A nanobody against a cyanobacterial AraC-family regulator

Our starting design is a nanobody of 114 residues, modelled against a largely helical AraC-family transcriptional regulator from Cyanophyceae, possibly just one domain of it.

The target sequence: MEQNLSLEELTTIAQMSPHHFSRLFKQSTGLSPHQYVIRCRVERAKQLLLKGEMTIAEVAATVGFYDQSHFAHYFRRLMGVTPKALLK

The starting nanobody: DVQLQESGGGLVQAGGSLRLSCAASGSINDFFVIGWWRQAPGKEREFVARITSGGSTLLADSVKGRFTISIDSAENTLALQMNRLKPEDTAVYYCFALRDEDYWGQGTQVTVSS

This is the structural model for those sequences.
């Protein structure tokens, strides 16, 4: 779950097309593969933030967000608070 | 384009209950996140509850145990059951959805009198 396998890698392992895999994945999980990865990254980021050993920028990079603004956007929508507000 | 319409707001006595509904123009199961935010006078809009399309729910600490969020896929609506209401719950409640971008409803007023 911590490994970010690309859609191409997953579809190669499953021996099916990317579109077919994405459809089956959504039917099974209720989320596209991309959305599922975002949720996992945000959940891991919450755990790292609560440990208090890393900056918000370091956490965002560690879980796989390239842009801190994009990280904060998804974090707020999924967690209900900003990363900064979580640490208060 | 996505349109969200809230209903079910009103005036209620403290300790009472209300059920809010949000009707969506597109399939509600296509949203990454759908939920409720609220804004009290003079305050910023704050998170209340959300569901992901995968069924994962989250409620704000201030409403846990009192509010329940749900989706009715057959009616294509999002609901917020609000029990044991307090005056502090007084706010305009907004339906919110995230797919490609953020979508907001117009809001419905909830007023809780003591």
């Amino acid at each position: 779950m911590e490994q970010n396998l690309s859609l191409e890698e997953l579809t190669t392992i499953a021996q099916m097309s990317p579109h077919h895999f994405s459809r089956l994945f959504k039917q099974s999980t209720g989320l596209s593969p991309h959305q599922y990865v975002i949720r996992c990254r945000v959940e891991r980021a919450k755990q790292l933030l609560l440990k208090g050993e890393m900056t918000i920028a370091e956490v965002a990079a560690t879980v796989g967000f390239y842009d801190q603004s994009h990280f904060a956007h998804y974090f707020r929508r999924l967690m209900g608070v900003t990363p900064k507000a979580l640490l208060k | 384009d996505v349109q969200l319409q809230e209903s079910g707001g009103g005036l209620v006595q403290a300790g009472g209950s209300l059920r809010l509904s949000c009707a969506a123009s597109g399939s509600i199961n296509d949203f990454f996140v759908i939920g409720w935010w609220r804004q009290a006078p003079g305050k910023e809009r704050e998170f209340v509850a959300r569901i992901t399309s995968g069924g994962s729910t989250l409620l704000a600490d201030s409403v846990k145990g009192r509010f329940t969020i749900s989706i009715d896929s057959a009616e294509n609506t999002l609901a917020l059951q609000m029990n044991r209401l307090k005056p502090e719950d007084t706010a305009v409640y907004y339906c919110f959805a995230l797919r490609d971008e953020d979508y907001w409803g117009q809001g419905t007023q909830v007023t809780v009198s003591s």

Numbering runs sequentially along each chain, without any antibody scheme. Every structure and every verdict on binding here is a computed prediction, and none has been tested by experiment.

In CDR1, the binder's Phe32 lies against the target's Leu31, Gln35, Ile38, Tyr74 and Leu78. From CDR2, Arg50 and Ser53 hydrogen-bond to the backbones of target Leu78 and Gly30, while Leu58 rests on Met79. CDR3 gathers around target Arg77: Phe96 and Leu98 press against it, Leu98 also reaches Tyr74, and Asp102 forms a salt bridge with the arginine. Framework residues Trp37 and Phe47 meet the target's Arg76 and Gly80. Each variant is compared with the parent, meaning the best design up to that point.

Variant 1. We begin with F31L and S53A. The binder's Phe31, in CDR1, has no steady contact, while Ser53 makes its hydrogen bond to target Gly30. The pair outperforms the start in silico and becomes the parent. Leu31 now brushes the target's Gln35, and Ala53 grazes its Gly30 and Leu31. The hydrogen bond seems dispensable, but these light contacts don't explain the gain, and we cannot credit either change alone.

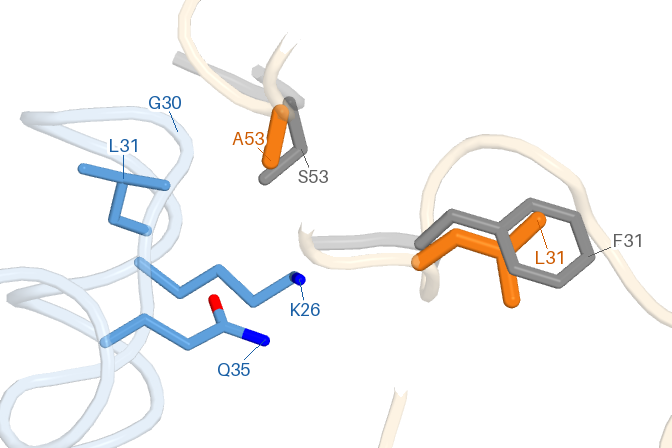
F31L and S53A near target Lys26, Gly30, Leu31 and Gln35, with old side chains in gray, new ones in orange and target residues in blue. The close-ups each come from a single predicted structure, whose polar contacts are dashed; the text counts only contacts that most of the models share.

Variant 2. D102R reverses a charge in CDR3, where Asp102 bridges to target Arg77 and, in this parent, hydrogen-bonds to His73. Computed binding drops sharply. The variant has no reliable placement on the target, probably because an attraction to Arg77 has become a repulsion. We keep the aspartate.

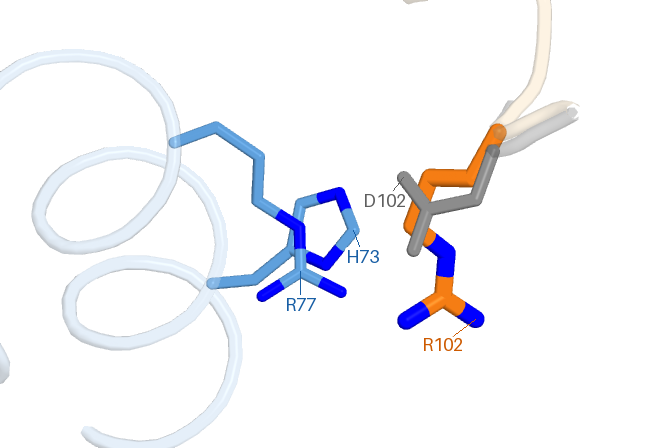
D102R laid onto the parent's pose, beside target His73 and Arg77.

Variant 3. Next is G54I in CDR2, where the glycine skims the target's Thr29, Gly30 and Leu31. This change is expected to hurt, and the parent stands. Ile54 does settle against Gly30, so closer contact is not enough. Perhaps a branched side chain strains a loop that relies on glycine's flexibility.

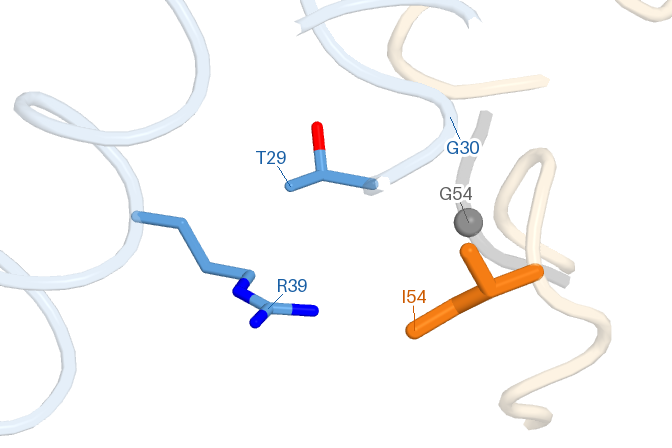
G54I with target Thr29, Gly30 and Arg39.

Variant 4. D30W puts a large aromatic ring in CDR1, replacing an aspartate in faint contact with target Lys26 and Gln35. The variant underperforms in silico and is set aside. Tryptophan touches the same residues just as lightly. It may give up a useful negative charge near the lysine without finding anywhere to bury its ring.

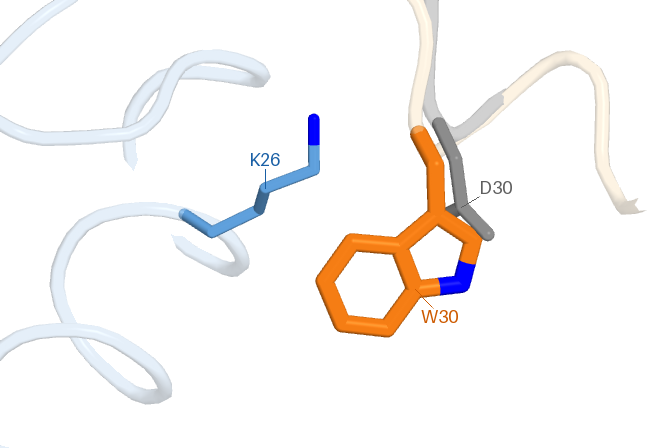
D30W beside target Lys26.

Variant 5. D30E lengthens that same aspartate, at the fringe of target Lys26 and Gln35, by one carbon. Computed binding holds about level, so Asp30 stays. Glutamate makes the same glancing contacts. Together with the tryptophan, this suggests a position that suits an acidic residue and cares little about its exact reach.

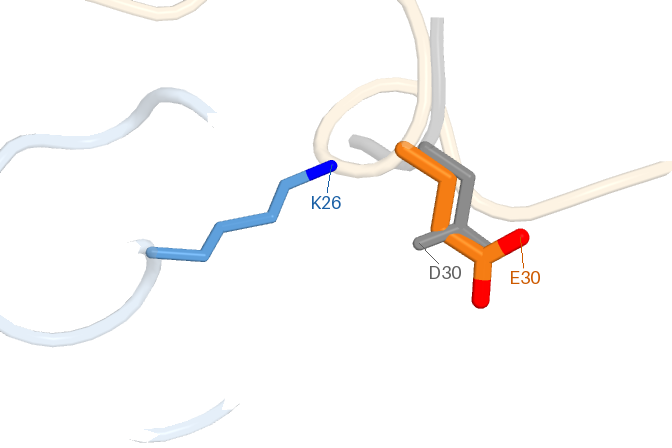
D30E beside target Lys26.

Variant 6. Now we combine V33E in CDR1 with F96Q in CDR3. Val33 lightly touches the target's Arg77 and Leu78, and Phe96 lies against Arg77. The pair is predicted to destabilize the complex severely and is dropped. No dependable pose emerges. Both changes trade a hydrophobic side chain for a polar one, which may spoil the packing here, though we cannot divide the blame.

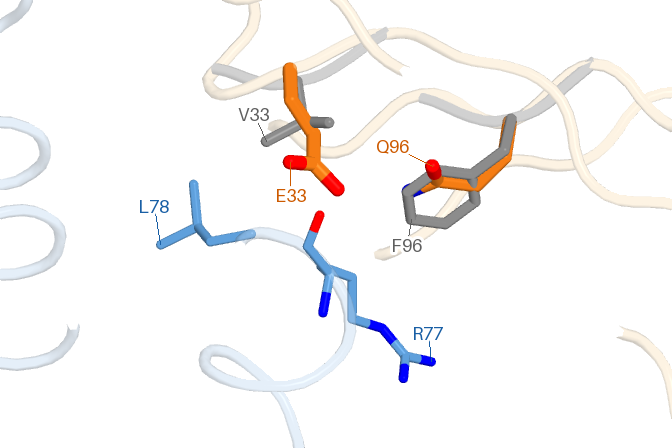
V33E and F96Q laid onto the parent's pose, with target Arg77 and Leu78.

Variant 7. V33Q changes only the valine that grazes target Arg77 and Leu78. Computed binding goes down steeply, and the parent is unchanged. Again the nanobody finds no convincing position. Even an uncharged polar residue is disruptive here with Phe96 intact, so position 33 probably needs to be hydrophobic, whether to face Leu78 or to support its own loop.

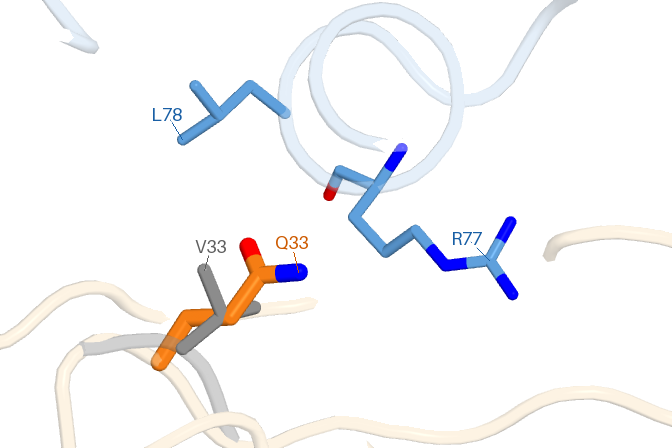
V33Q laid onto the parent's pose, with target Arg77 and Leu78.

Variant 8. In CDR2, T52F replaces a threonine that only just reaches target Leu78. The change is predicted to stabilize the complex, and we carry it forward. Phe52 lies against both Arg39 and Leu78 of the target. Elsewhere, binder Val33 closes onto Leu78 and Trp37 onto Gly80, while a backbone hydrogen bond between binder Arg45 and target Arg76 disappears. Better nonpolar cover for Leu78 is a plausible reason for the gain.

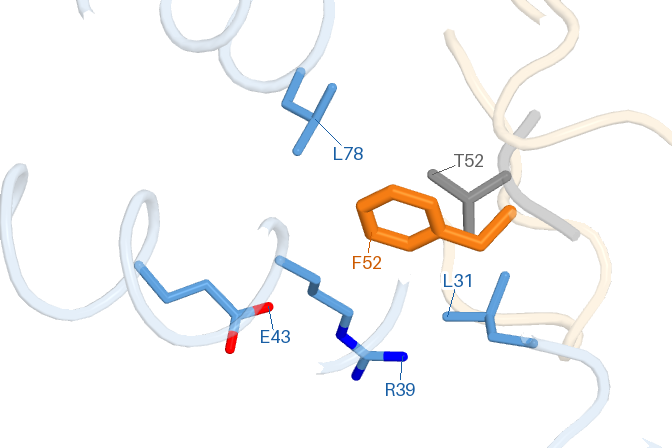
T52F among target Leu31, Arg39, Glu43 and Leu78.

Variant 9. F52V swaps that ring, resting on target Arg39 and Leu78, for a small branched side chain. In silico the two designs perform about equally, and Phe52 remains. Val52 keeps the Leu78 contact but loses Arg39. The binder's Val33 and Trp37 give up their recent gains, while its Arg45 hydrogen bond returns and Ala53 settles on target Leu31. What seems to count at position 52 is nonpolar contact with Leu78, with or without a ring.

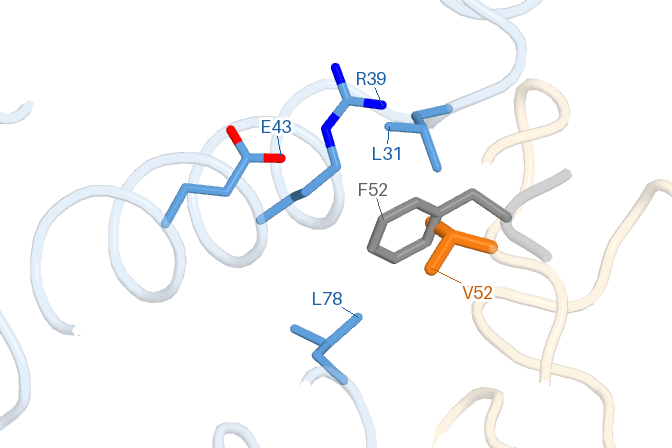
F52V among target Leu31, Arg39, Glu43 and Leu78.

Variant 10. With D102W we return to the aspartate that pairs with target Arg77. This is expected to hurt binding badly, and we discard it. The model cannot place the variant with confidence. Tryptophan can stack on arginine in principle, but both replacements at this position fare poorly, which points to a need for the salt bridge, a compact side chain, or both.

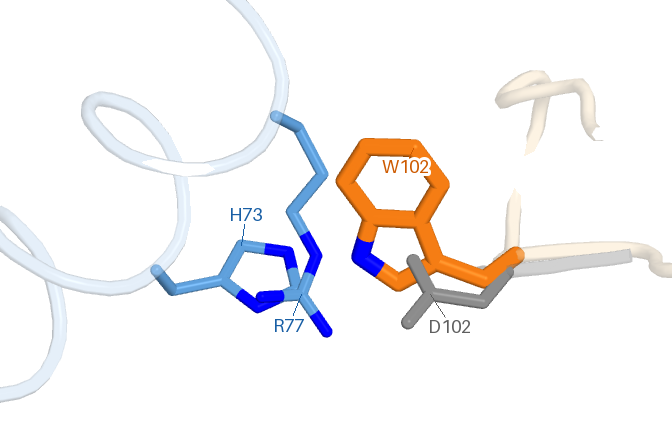
D102W laid onto the parent's pose, beside target His73 and Arg77.

Variant 11. V33L enlarges the CDR1 valine, which in this parent sits against target Leu78. Computed binding goes up, and this variant becomes the parent. Leu33 has the same partner, so no new contact accounts for the gain. Leucine may simply fill the space better, while keeping the hydrophobic character that glutamine and glutamate lack.

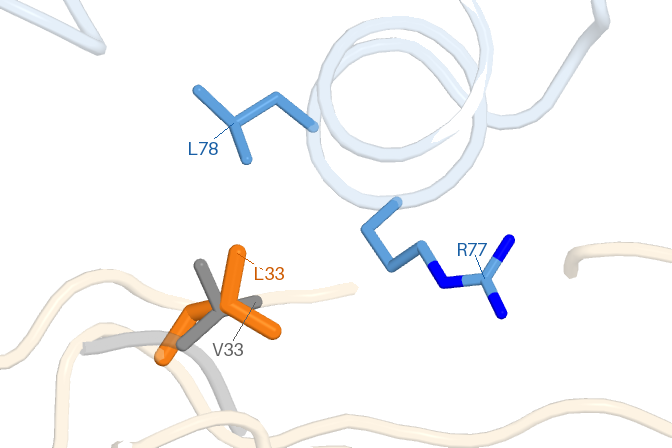
V33L with target Arg77 and Leu78.

Variant 12. N29S shortens a CDR1 residue whose backbone hydrogen-bonds to target Lys26. The change is expected to make little difference, and Asn29 is retained. Serine keeps the bond, as we might anticipate when an interaction runs through the main chain.

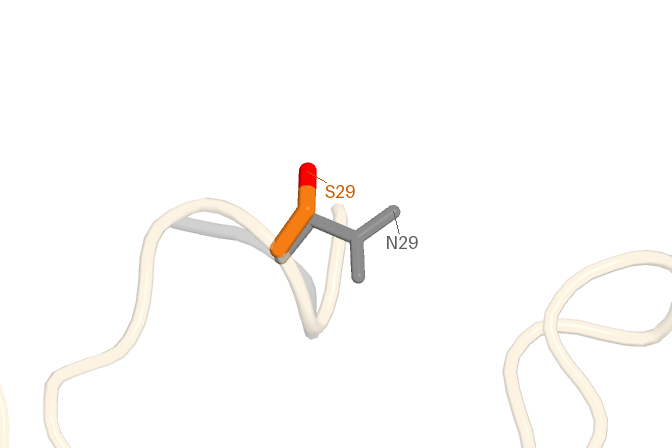
N29S, with no target residue close enough to be drawn.

Variant 13. Here F32M comes with L98V. The binder's Phe32 now nestles among target Leu31, Gln35, Ile38, Arg39, Tyr74 and Leu78, and its Leu98 lies on Tyr74 and Arg77. The variant underperforms by a wide margin in silico and goes no further. It has no trustworthy pose. Both new residues are hydrophobic, so shape or reach is the likely problem, but neither change is isolated.

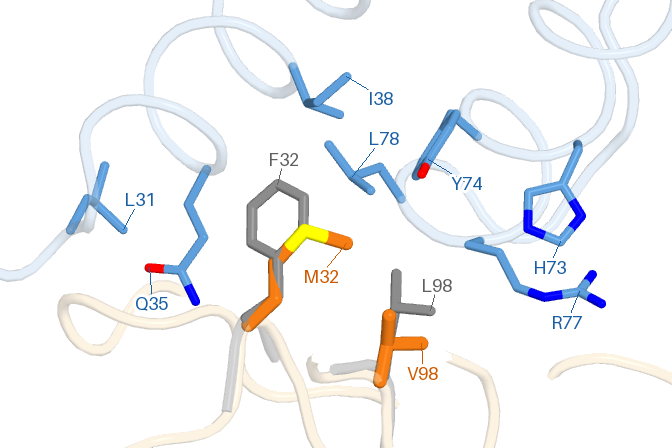
F32M and L98V with target Leu31, Gln35, Ile38, His73, Tyr74, Arg77 and Leu78.

Variant 14. F32T puts a small polar residue in place of the ring that spans the target from Leu31 and Ile38 across to Tyr74 and Leu78. Computed binding goes down, so we keep Phe32. Threonine merely brushes Gln35. Binder Leu33 gains contact with target Arg77, and Phe52 with Leu31 and Gln35, which may partly make up for the missing ring.

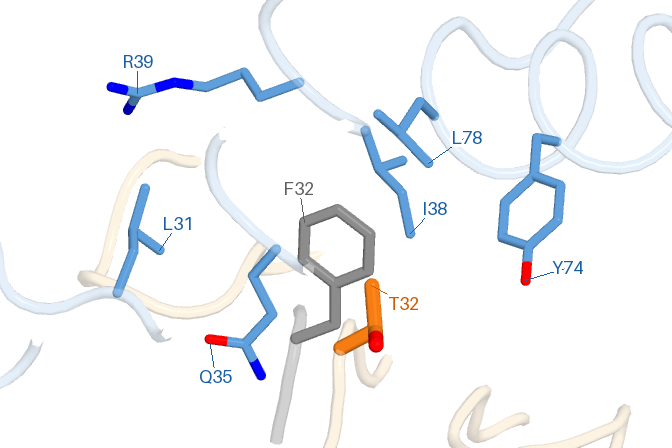
F32T facing target Leu31, Gln35, Ile38, Arg39, Tyr74 and Leu78.

Variant 15. S56D adds a negative charge to CDR2, where the serine lies just within reach of target Arg39. Predicted stability is essentially unchanged, and so the parent stays. Asp56 does lean on Arg39 and form a salt bridge with it. Perhaps the attraction only repays the cost of stripping water from the charges.

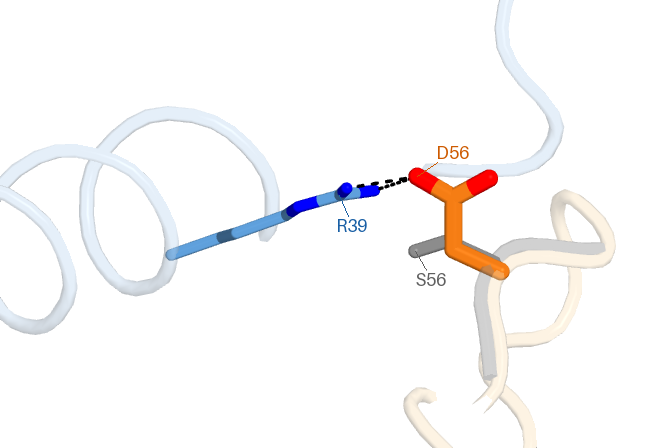
S56D beside target Arg39.

Variant 16. F32L offers an aliphatic side chain to the patch that Phe32 covers, including target Leu31, Ile38, Tyr74 and Leu78. It is predicted to destabilize the complex greatly, and is not kept. The new leucine rests only on Gln35. Being hydrophobic is apparently not enough, although the contacts don't tell us why leucine fares even worse than threonine.

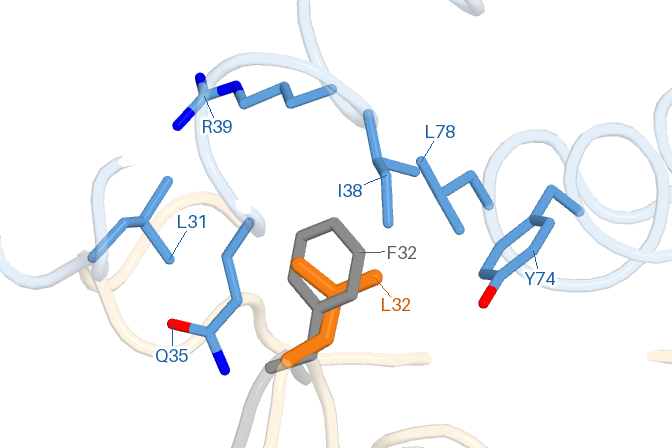
F32L facing target Leu31, Gln35, Ile38, Arg39, Tyr74 and Leu78.

Variant 17. F32Y adds just a hydroxyl to the ring seated in that same patch. Computed binding falls a long way, and Phe32 stays. Tyr32 also rests only on Gln35, having lost the hydrophobic partners. The site may have no room or hydrogen-bonding partner for the hydroxyl. Taken together, the changes here suggest a close match to phenylalanine's flat, nonpolar shape.

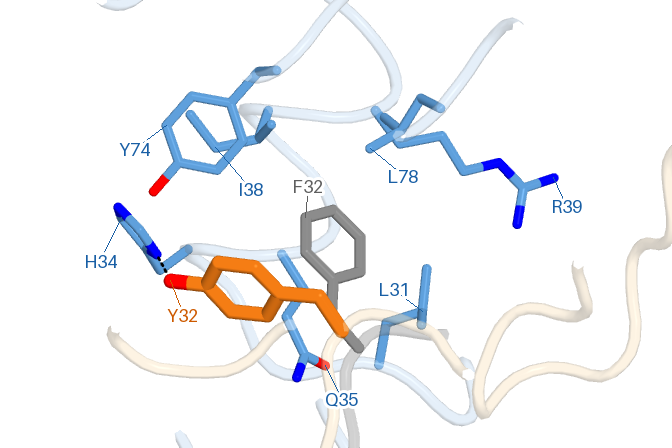
F32Y facing target Leu31, His34, Gln35, Ile38, Arg39, Tyr74 and Leu78.

Variant 18. We pair S56D with L98E, replacing the serine near target Arg39 and the leucine that lies on Tyr74 and Arg77. The combination is expected to hurt a great deal, and is not adopted. No credible pose is found. Since S56D alone is neutral in this parent, L98E is the likely cause. Even next to an arginine, a negative charge seems a poor substitute for nonpolar contact with Tyr74.

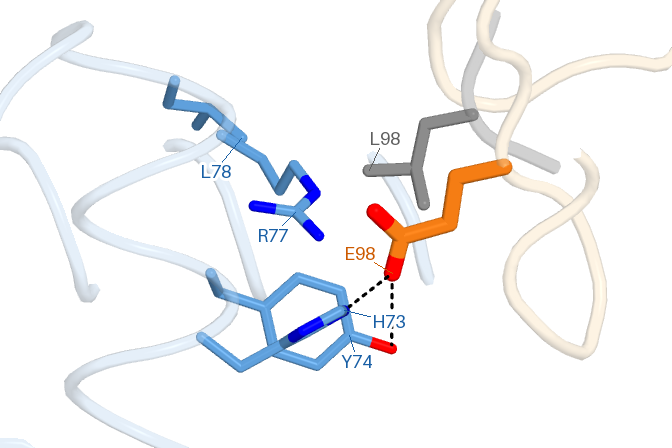
L98E with target His73, Tyr74, Arg77 and Leu78.

The best design overall is variant 11, carrying F31L, V33L, T52F and S53A. It far outperforms the start in silico, though confidence in its predicted interface is only moderate.

Its sequence: DVQLQESGGGLVQAGGSLRLSCAASGSINDLFLIGWWRQAPGKEREFVARIFAGGSTLLADSVKGRFTISIDSAENTLALQMNRLKPEDTAVYYCFALRDEDYWGQGTQVTVSS

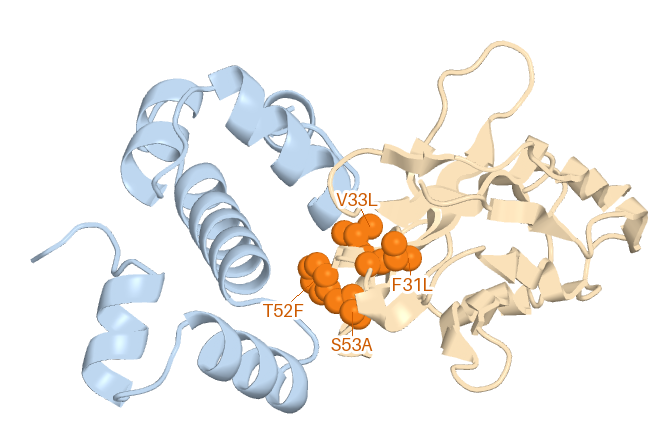
The whole final complex, with the target in pale blue, the binder in pale orange and the side chains that differ from the start as orange spheres.

So what does this target want from a binder? The predictions favor phenylalanine at binder position 32, seated among the target's Leu31, Ile38, Tyr74 and Leu78. They favor nonpolar cover for Leu78, from leucine at 33 and phenylalanine or valine at 52. Around target Arg77, they favor aspartate at 102 for the salt bridge and leucine at 98, which also reaches Tyr74. Phe96 sits there too, but is never changed on its own, and the contacts from binder Trp37, Phe47, Arg50 and Leu58 go untested.

The predictions argue against polar residues at 33, a negative charge at 98, arginine or tryptophan at 102, and even close relatives of phenylalanine at 32. At the edges, they favor keeping Gly54 and an acidic residue at 30 over bulky hydrophobic replacements, and an extra salt bridge to target Arg39 brings no computed gain.